Scientist: The target is a bacterial alpha-galactosidase/6-phospho-beta-glucosidase from glycosyl hydrolase family 4.

Target sequence: MTKFSVVVAGGGSTFTPGIVLMLLVNQDRFPLRALKFYDNDGARQEVIAEACKVILKEKAPDIAFSYTTDPEVAFSDVDFVMAHIRVGKYPMRETG

Starting nanobody, numbered sequentially: QVQLQESGGGLVQAGGSLRLSCAASERTLSRVAVGWFRQGPGKEREFAAAILWSANRTYYADSVKGRFTISRDNDKNTVYLQMNSLKPDDTAVYYCAADKFLSVKDIGRPSEYDYWGQGTQVTVSS

The predicted pose of the binder on its target:
């Protein structure tokens, strides 16, 4: 089964933990090999990303997880980019 | 479980070269950071070099920059550390480490890595 690599753009958003939980619930239809957060605000992202890391280590330890402020690192080897939006929908966009 | 095995250590004269290898028992290296750390006599473990596999991005401690080169072989699931222009101060046990959960800014911190090899001794004689 093909597993996907996803980056959450704006990973420092308070909506990001909800995105992570939604991805975990949908693993059977959308299996992940890797999940990355990207945000240019490293301090804000660190708070959110470290909380999500605890969740991911417990619930999905086979998914590789990282976060960065470097867009070249963030968008390498990525199948989909998820950008947060204020209206409560989590759009997914194919990068290739 | 990920198992890491270092090889390539030994005794070498100052100015010489060695290549260390880090082989993994599964494909963890293809999805994670791999780092080399070293611990000299009476010193704490310190960062030498690391590679982010998916981005093919490399990082070096200032003390080894220009002399050491980290690289990878996707087919062999192996990371190499080419060490040139070796100095007595490079004498240490060299450890390979890997992690699946990474803050990229902390790639040089040993606490960021959950998986460690047993180490290989590098001794540089004057």
């Amino acid at each position: 089964m093909t597993k996907f690599s996803v980056v959450v753009a704006g990973g420092g958003s308070t909506f990001t933990p909800g995105i992570v939980l939604m991805l975990l619930v949908n693993q059977d239809r959308f299996p992940l090999r890797a999940l990355k957060f990207y945000d240019n605000d490293g301090a804000r992202q660190e708070v959110i990303a470290e909380a999500c890391k605890v969740i991911l280590k417990e619930k999905a330890p086979d998914i590789a997880f990282s976060y960065t402020t470097d867009p070249e690192v963030a968008f390498s080897d990525v199948d989909f980019v998820m950008a947060h939006i204020r209206v409560g929908k989590y759009p997914m966009r194919e990068t290739g | 479980q990920v198992q890491l095995q270092e090889s390539g250590g030994g005794l070498v004269q100052a100015g010489g070269s060695l290549r260390l290898s880090c082989a993994a028992s599964e494909r963890t290296l293809s999805r994670v950071a791999v780092g080399w750390f070293r611990q000299g006599p009476g010193k704490e473990r310190e960062f030498a070099a690391a590679i982010l596999w998916s981005a093919n991005r490399t990082y070096y401690a200032d003390s080894v920059k220009g002399r050491f080169t980290i690289s990878r072989d996707n087919d062999k699931n192996t990371v190499y550390l080419q060490m040139n222009s070796l100095k007595p101060d490079d004498t240490a046990v060299y450890y390979c480490a890997a992690d699946k959960f990474l803050s990229v800014k902390d790639i040089g911190r040993p606490s960021e890595y959950d998986y460690w090899g047993q180490g290989t001794q590098v001794t540089v004689s004057s």

All structures and binding effects here come from computation rather than measurement.

The first round changes A to W at position 55, in the binder's CDR2, where alanine rests against target V73. What would you expect that to do to binding?

Colleague: Probably weaken it, so the starting design remains the baseline. No reliable bound arrangement emerges, leaving the new contacts unknown. Tryptophan may be too bulky beside V73.

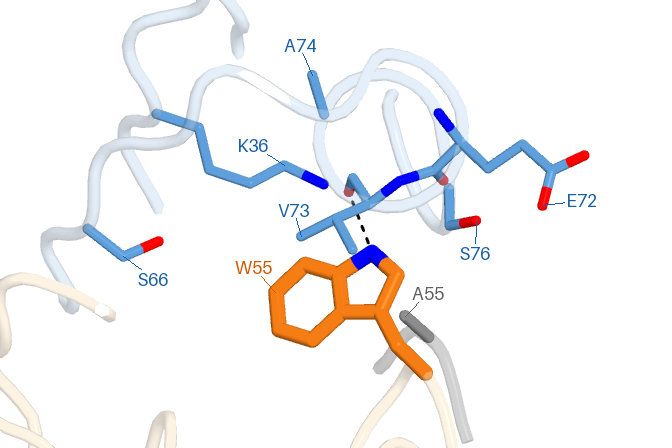
A to W at position 55 near target V73 and S76, with the old side chain gray, the new one orange and target residues blue. Dashes in these pictures mark polar contacts in a single prediction; the text counts only contacts that most of the models share.

Scientist: In CDR3, S103 lies against target Y67 and hydrogen bonds to it. How does S to F at position 103 compare with the baseline?

Colleague: It is predicted to bind far more weakly, and serine stays. The variant cannot be placed with confidence, but a large ring could crowd the neighbouring binder residues, whose backbone pairs with a target strand.

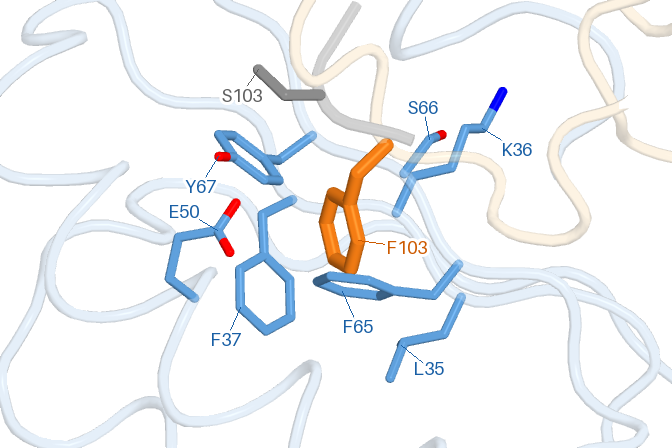
S to F at position 103, overlaid on the earlier design's pose, near target F65, S66 and Y67.

Scientist: L29, in CDR1, has no consistent contact with the target. With L to S at position 29, would the binder lose grip?

Colleague: No, its predicted grip tightens, and this becomes the baseline. S29 only grazes target R33 and A64, while binder V32 gains contact with target S66. The benefit may be indirect, with a small polar residue letting the loop settle differently.

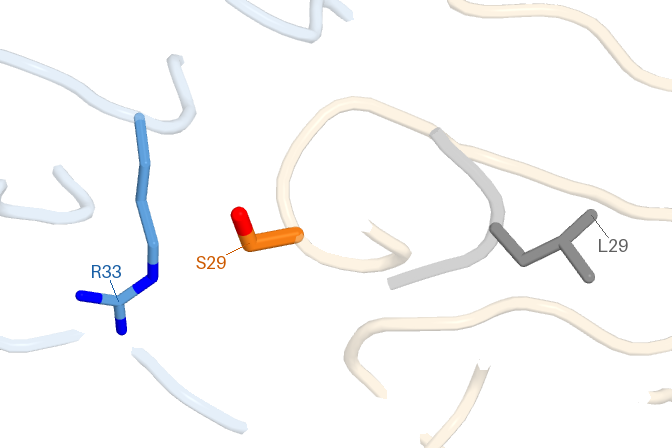
L to S at position 29 near target R33, with the old binder overlaid on the new pose.

Scientist: Binder S54, in CDR2, sits against target D77. What should S to P at position 54 do to binding?

Colleague: Probably weaken it greatly, so it is dropped. There is no dependable structure to inspect. Proline removes both the hydroxyl and the backbone NH and restricts the backbone, which may distort this turn.

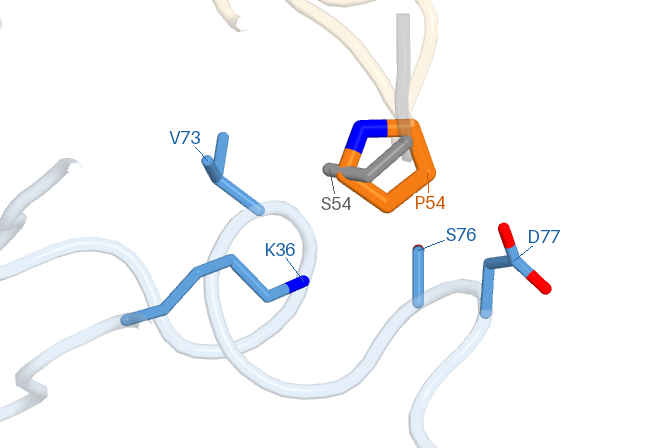
S to P at position 54, with target V73, S76 and D77.

Scientist: At that same contact with D77, how does S to R at position 54 compare with the baseline?

Colleague: Its computed binding is also far weaker, and S54 stays. A salt bridge with D77 might seem likely, but no convincing complex emerges. Together, the two rounds suggest that this turn needs a small, adaptable residue.

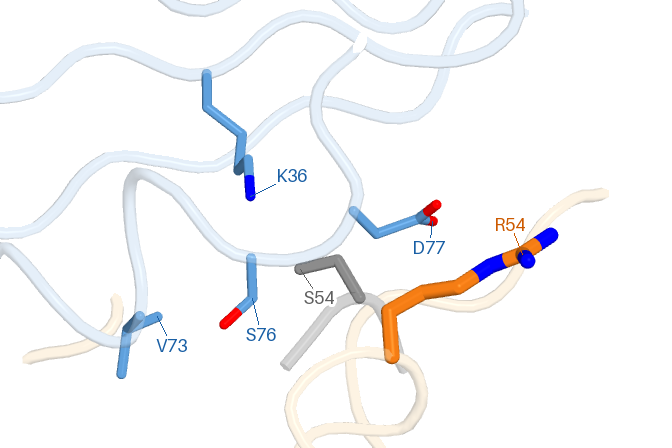
S to R at position 54, with target K36, S76 and D77.

Scientist: The next round pairs L to F at position 52 with R to N at position 57. In CDR2, L52 touches target V73, and R57 forms salt bridges with target D70 and E72. Would the grip loosen?

Colleague: Yes, sharply in the prediction, so neither is kept. The binding geometry is uncertain. Asparagine gives up the charge that suits those acidic residues, and phenylalanine may crowd V73, but their effects cannot be separated.

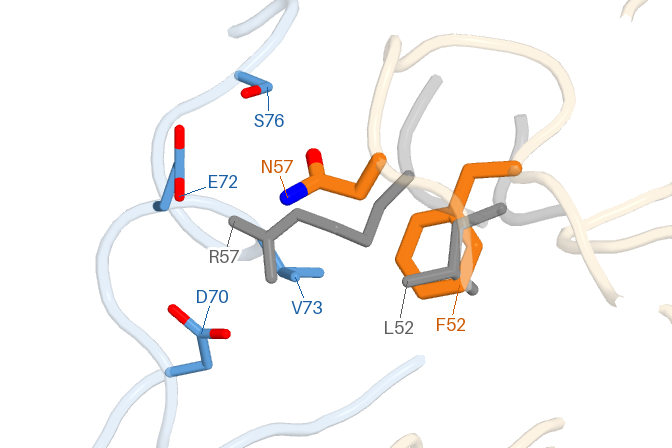
L to F at position 52 and R to N at position 57, with target D70, E72 and V73.

Scientist: D114, in CDR3, forms a salt bridge with target K57. What would you expect from D to Q at position 114, if anything?

Colleague: Probably next to nothing, and the baseline stands. Q114 makes no lasting target contact, so the bridge appears dispensable. An ion pair exposed to water often gains little over the hydration of its separate charges.

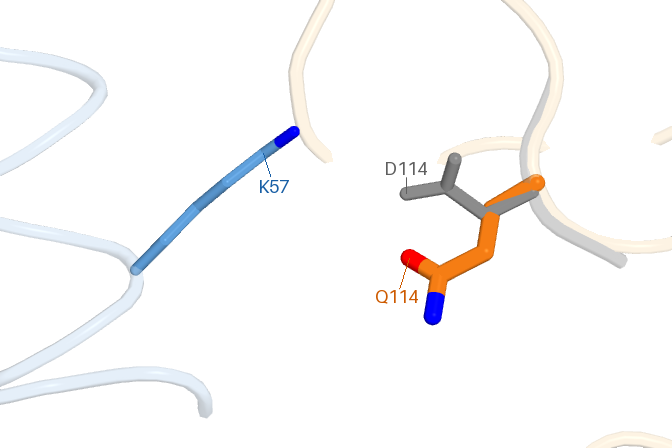
D to Q at position 114, with target K57.

Scientist: Now take S to F at position 103 with V to E at position 104. Binder S103 rests on target Y67, while V104 touches target T68 and shares a backbone hydrogen bond with Y67. How does this variant compare?

Colleague: It is expected to bind much more weakly and is set aside. Its contacts are unresolved. Phenylalanine alone is already very unfavorable in the earlier round, so any cost of putting a charge beside T68 remains unclear.

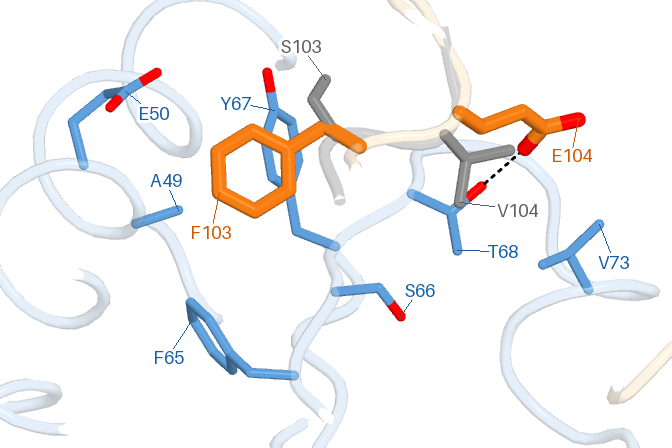
S to F at position 103 and V to E at position 104, with target E50, Y67 and T68.

Scientist: The backbone of L102, in CDR3, hydrogen bonds to the backbone of target F65 and Y67. Would L to R at position 102 cost grip?

Colleague: Yes, the modelled grip loosens greatly, so leucine stays. No trustworthy placement emerges. Arginine could in principle make the same backbone bonds, which suggests its side chain is the problem, perhaps through poorer packing or a partly buried charge.

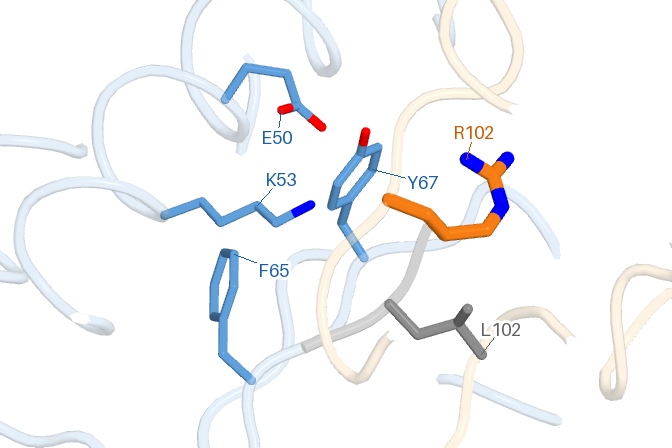
L to R at position 102, with target K53, F65 and Y67.

Scientist: Returning to the binder's serine against target Y67, what would S to M at position 103 do to binding?

Colleague: Probably weaken it severely, and it is not kept. Again the contacts are uncertain. With flexible methionine disfavored as well as rigid phenylalanine, limited space is the likely explanation.

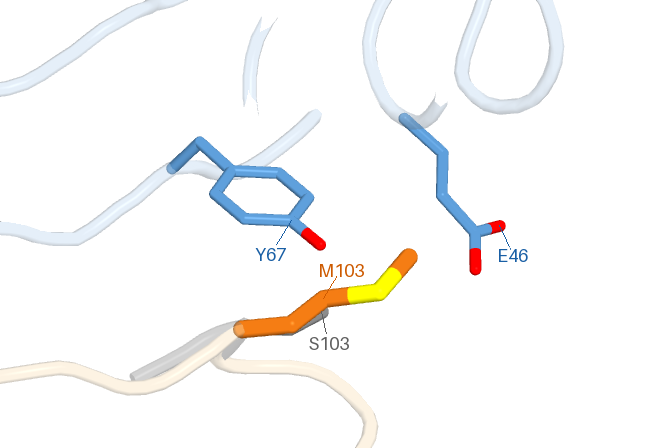
S to M at position 103, with target E46 and Y67.

Scientist: This round combines A to Y at position 55 with V to I at position 104. Binder A55 touches target V73, and V104 meets target T68 and the backbone of Y67. How does it bind relative to the baseline?

Colleague: More weakly, by prediction, so both are dropped. Y55 lies against target S76 instead of V73. I104 keeps the backbone bond and touches target S66, T68 and V73, so its added contacts do not explain the loss. Excess bulk at 55 would fit the tryptophan result, though this pair cannot establish that.

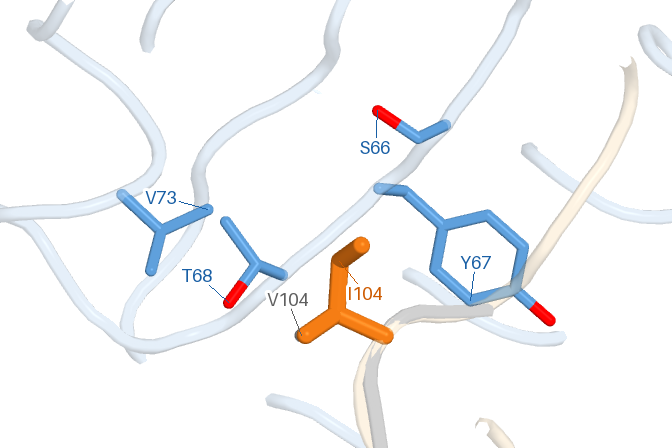
V to I at position 104, with target S66, Y67, T68 and V73.

Scientist: K100, in CDR3, forms a salt bridge with target D62, hydrogen bonds to the backbone of target P61, and pairs backbones with target F65. Would K to I at position 100 loosen the grip?

Colleague: Yes, a large loss is predicted, and lysine stays. The complex is too uncertain to read, but isoleucine can supply neither the salt bridge nor a side-chain hydrogen bond, which plausibly accounts for the drop.

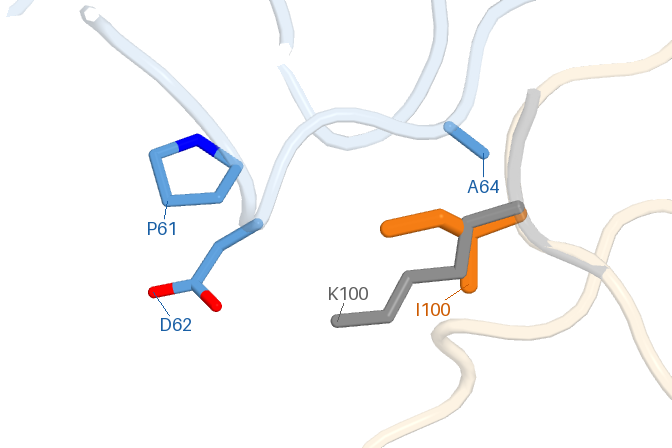
K to I at position 100, overlaid on the earlier design's pose, near target P61, D62 and A64.

Scientist: Binder S103 still rests against target Y67. What do you expect from S to A at position 103?

Colleague: Stronger predicted binding, and it joins S29 in the baseline. A103 keeps the contact with Y67. Serine no longer shows its hydrogen bond in the preceding baseline, so alanine may shed an unsatisfied hydroxyl while fitting where phenylalanine and methionine apparently cannot.

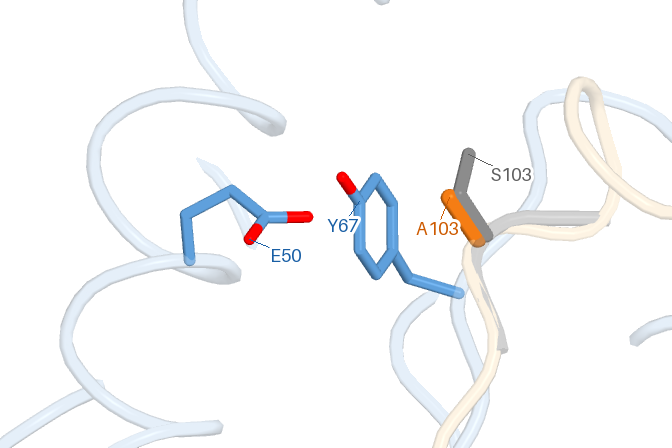
S to A at position 103, with target E50 and Y67.

Scientist: In CDR1, S30 lightly touches target D62 and A64, and R31 just reaches A64. How does S to N at position 30, together with R to L at position 31, compare?

Colleague: The pair is computed to bind more tightly, and both enter the baseline. N30 brushes target R33 as well as D62 and A64, while L31 still only skims A64. Such faint contacts do not explain the gain, and neither substitution can be credited alone.

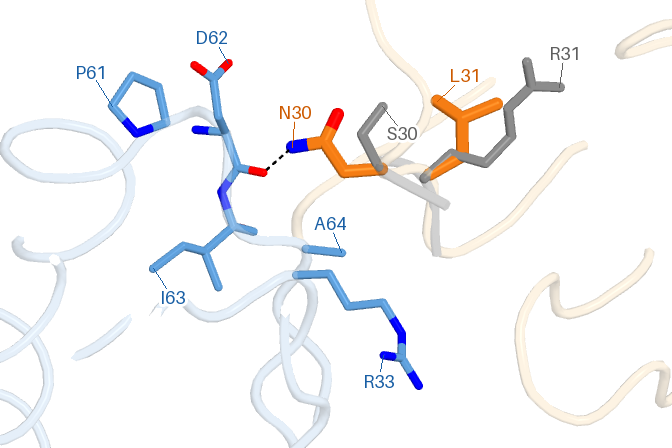
S to N at position 30 and R to L at position 31, with target R33, D62 and A64.

Scientist: Consider L to I at position 52 with F to Y at position 101. Binder L52 touches target V73, and F101, in CDR3, nestles among target K53, L56, K57, P61 and F65. Would this variant lose grip?

Colleague: Yes, its expected grip is looser, so the baseline holds. I52 still meets V73, as binder R57 now does too. Y101 hydrogen bonds to the backbone of P61 and keeps the other contacts. That bond may not repay burying a hydroxyl, or isoleucine's branching may fit less well. Either could be responsible.

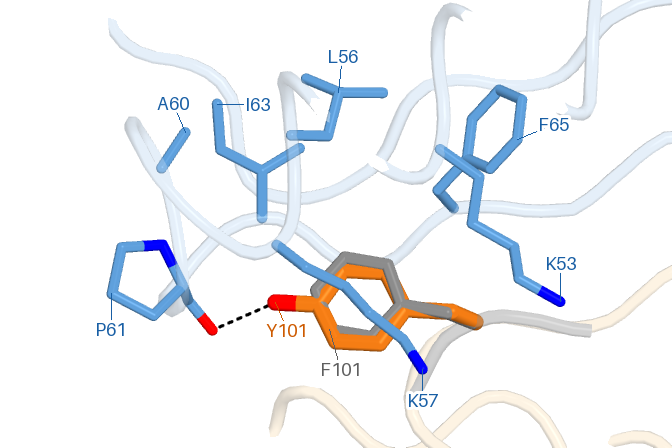
F to Y at position 101, with target K53, L56, K57, P61 and F65.

Scientist: Binder N30 makes only glancing contact with target R33, D62 and A64. What would N to P at position 30 do?

Colleague: Probably little to binding, so asparagine stays. P30 sits more closely against R33 and A64 without a predicted benefit, which suggests that packing here contributes little.

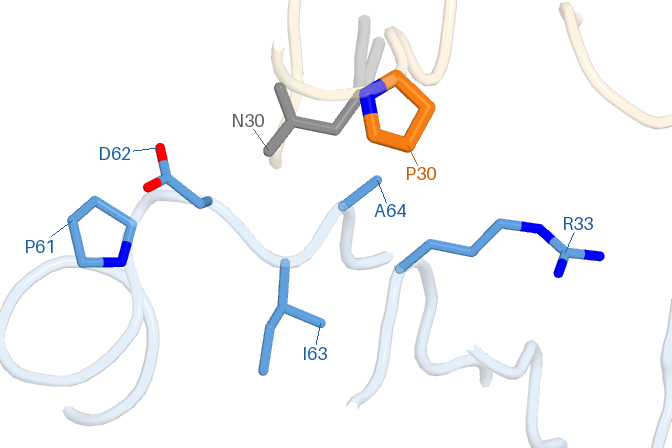
N to P at position 30, with target R33, D62 and A64.

Scientist: Which design comes out best overall?

Colleague: The one carrying L to S at position 29, S to N at position 30, R to L at position 31 and S to A at position 103. It is predicted to bind far better than the start, with moderate confidence in the modelled interface.

Final sequence: QVQLQESGGGLVQAGGSLRLSCAASERTSNLVAVGWFRQGPGKEREFAAAILWSANRTYYADSVKGRFTISRDNDKNTVYLQMNSLKPDDTAVYYCAADKFLAVKDIGRPSEYDYWGQGTQVTVSS

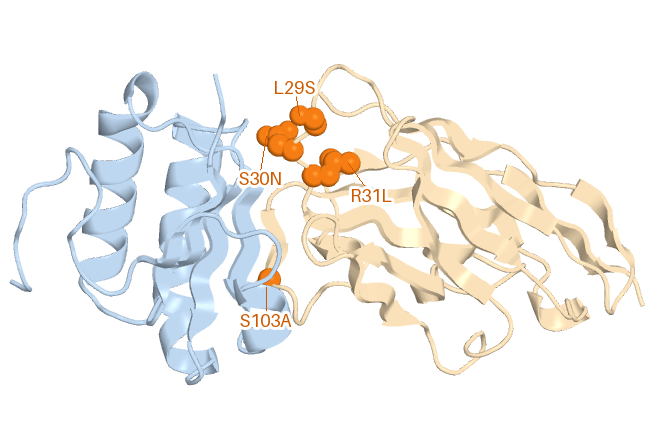
The whole final complex, with the target pale blue, the binder pale orange and side chains that differ from the start as orange spheres.

Scientist: What does this target want from a binder?

Colleague: The predictions favor a CDR3 whose backbone, at positions 100, 102 and 104, pairs with the target strand at F65 and Y67. Along that stretch they favor lysine at 100 for target D62, leucine over arginine at 102, and a very small residue at 103, preferably alanine. Hydrophobic F101 and V104 are worth retaining, though their replacements appear only in paired substitutions. Binder K105 forms a salt bridge with target E46 but is untested, while the charge at binder position 114 seems optional.

In CDR2, the favored design keeps small residues at 54 and 55, leucine at 52 against target V73, and positive R57 facing target D70 and E72, with the last two also judged only in pairs. In CDR1, the predictions prefer S29 and the N30 and L31 combination, despite their light contacts. They argue against bulk at 55 or 103, proline or arginine at 54, and trading away the lysine at 100.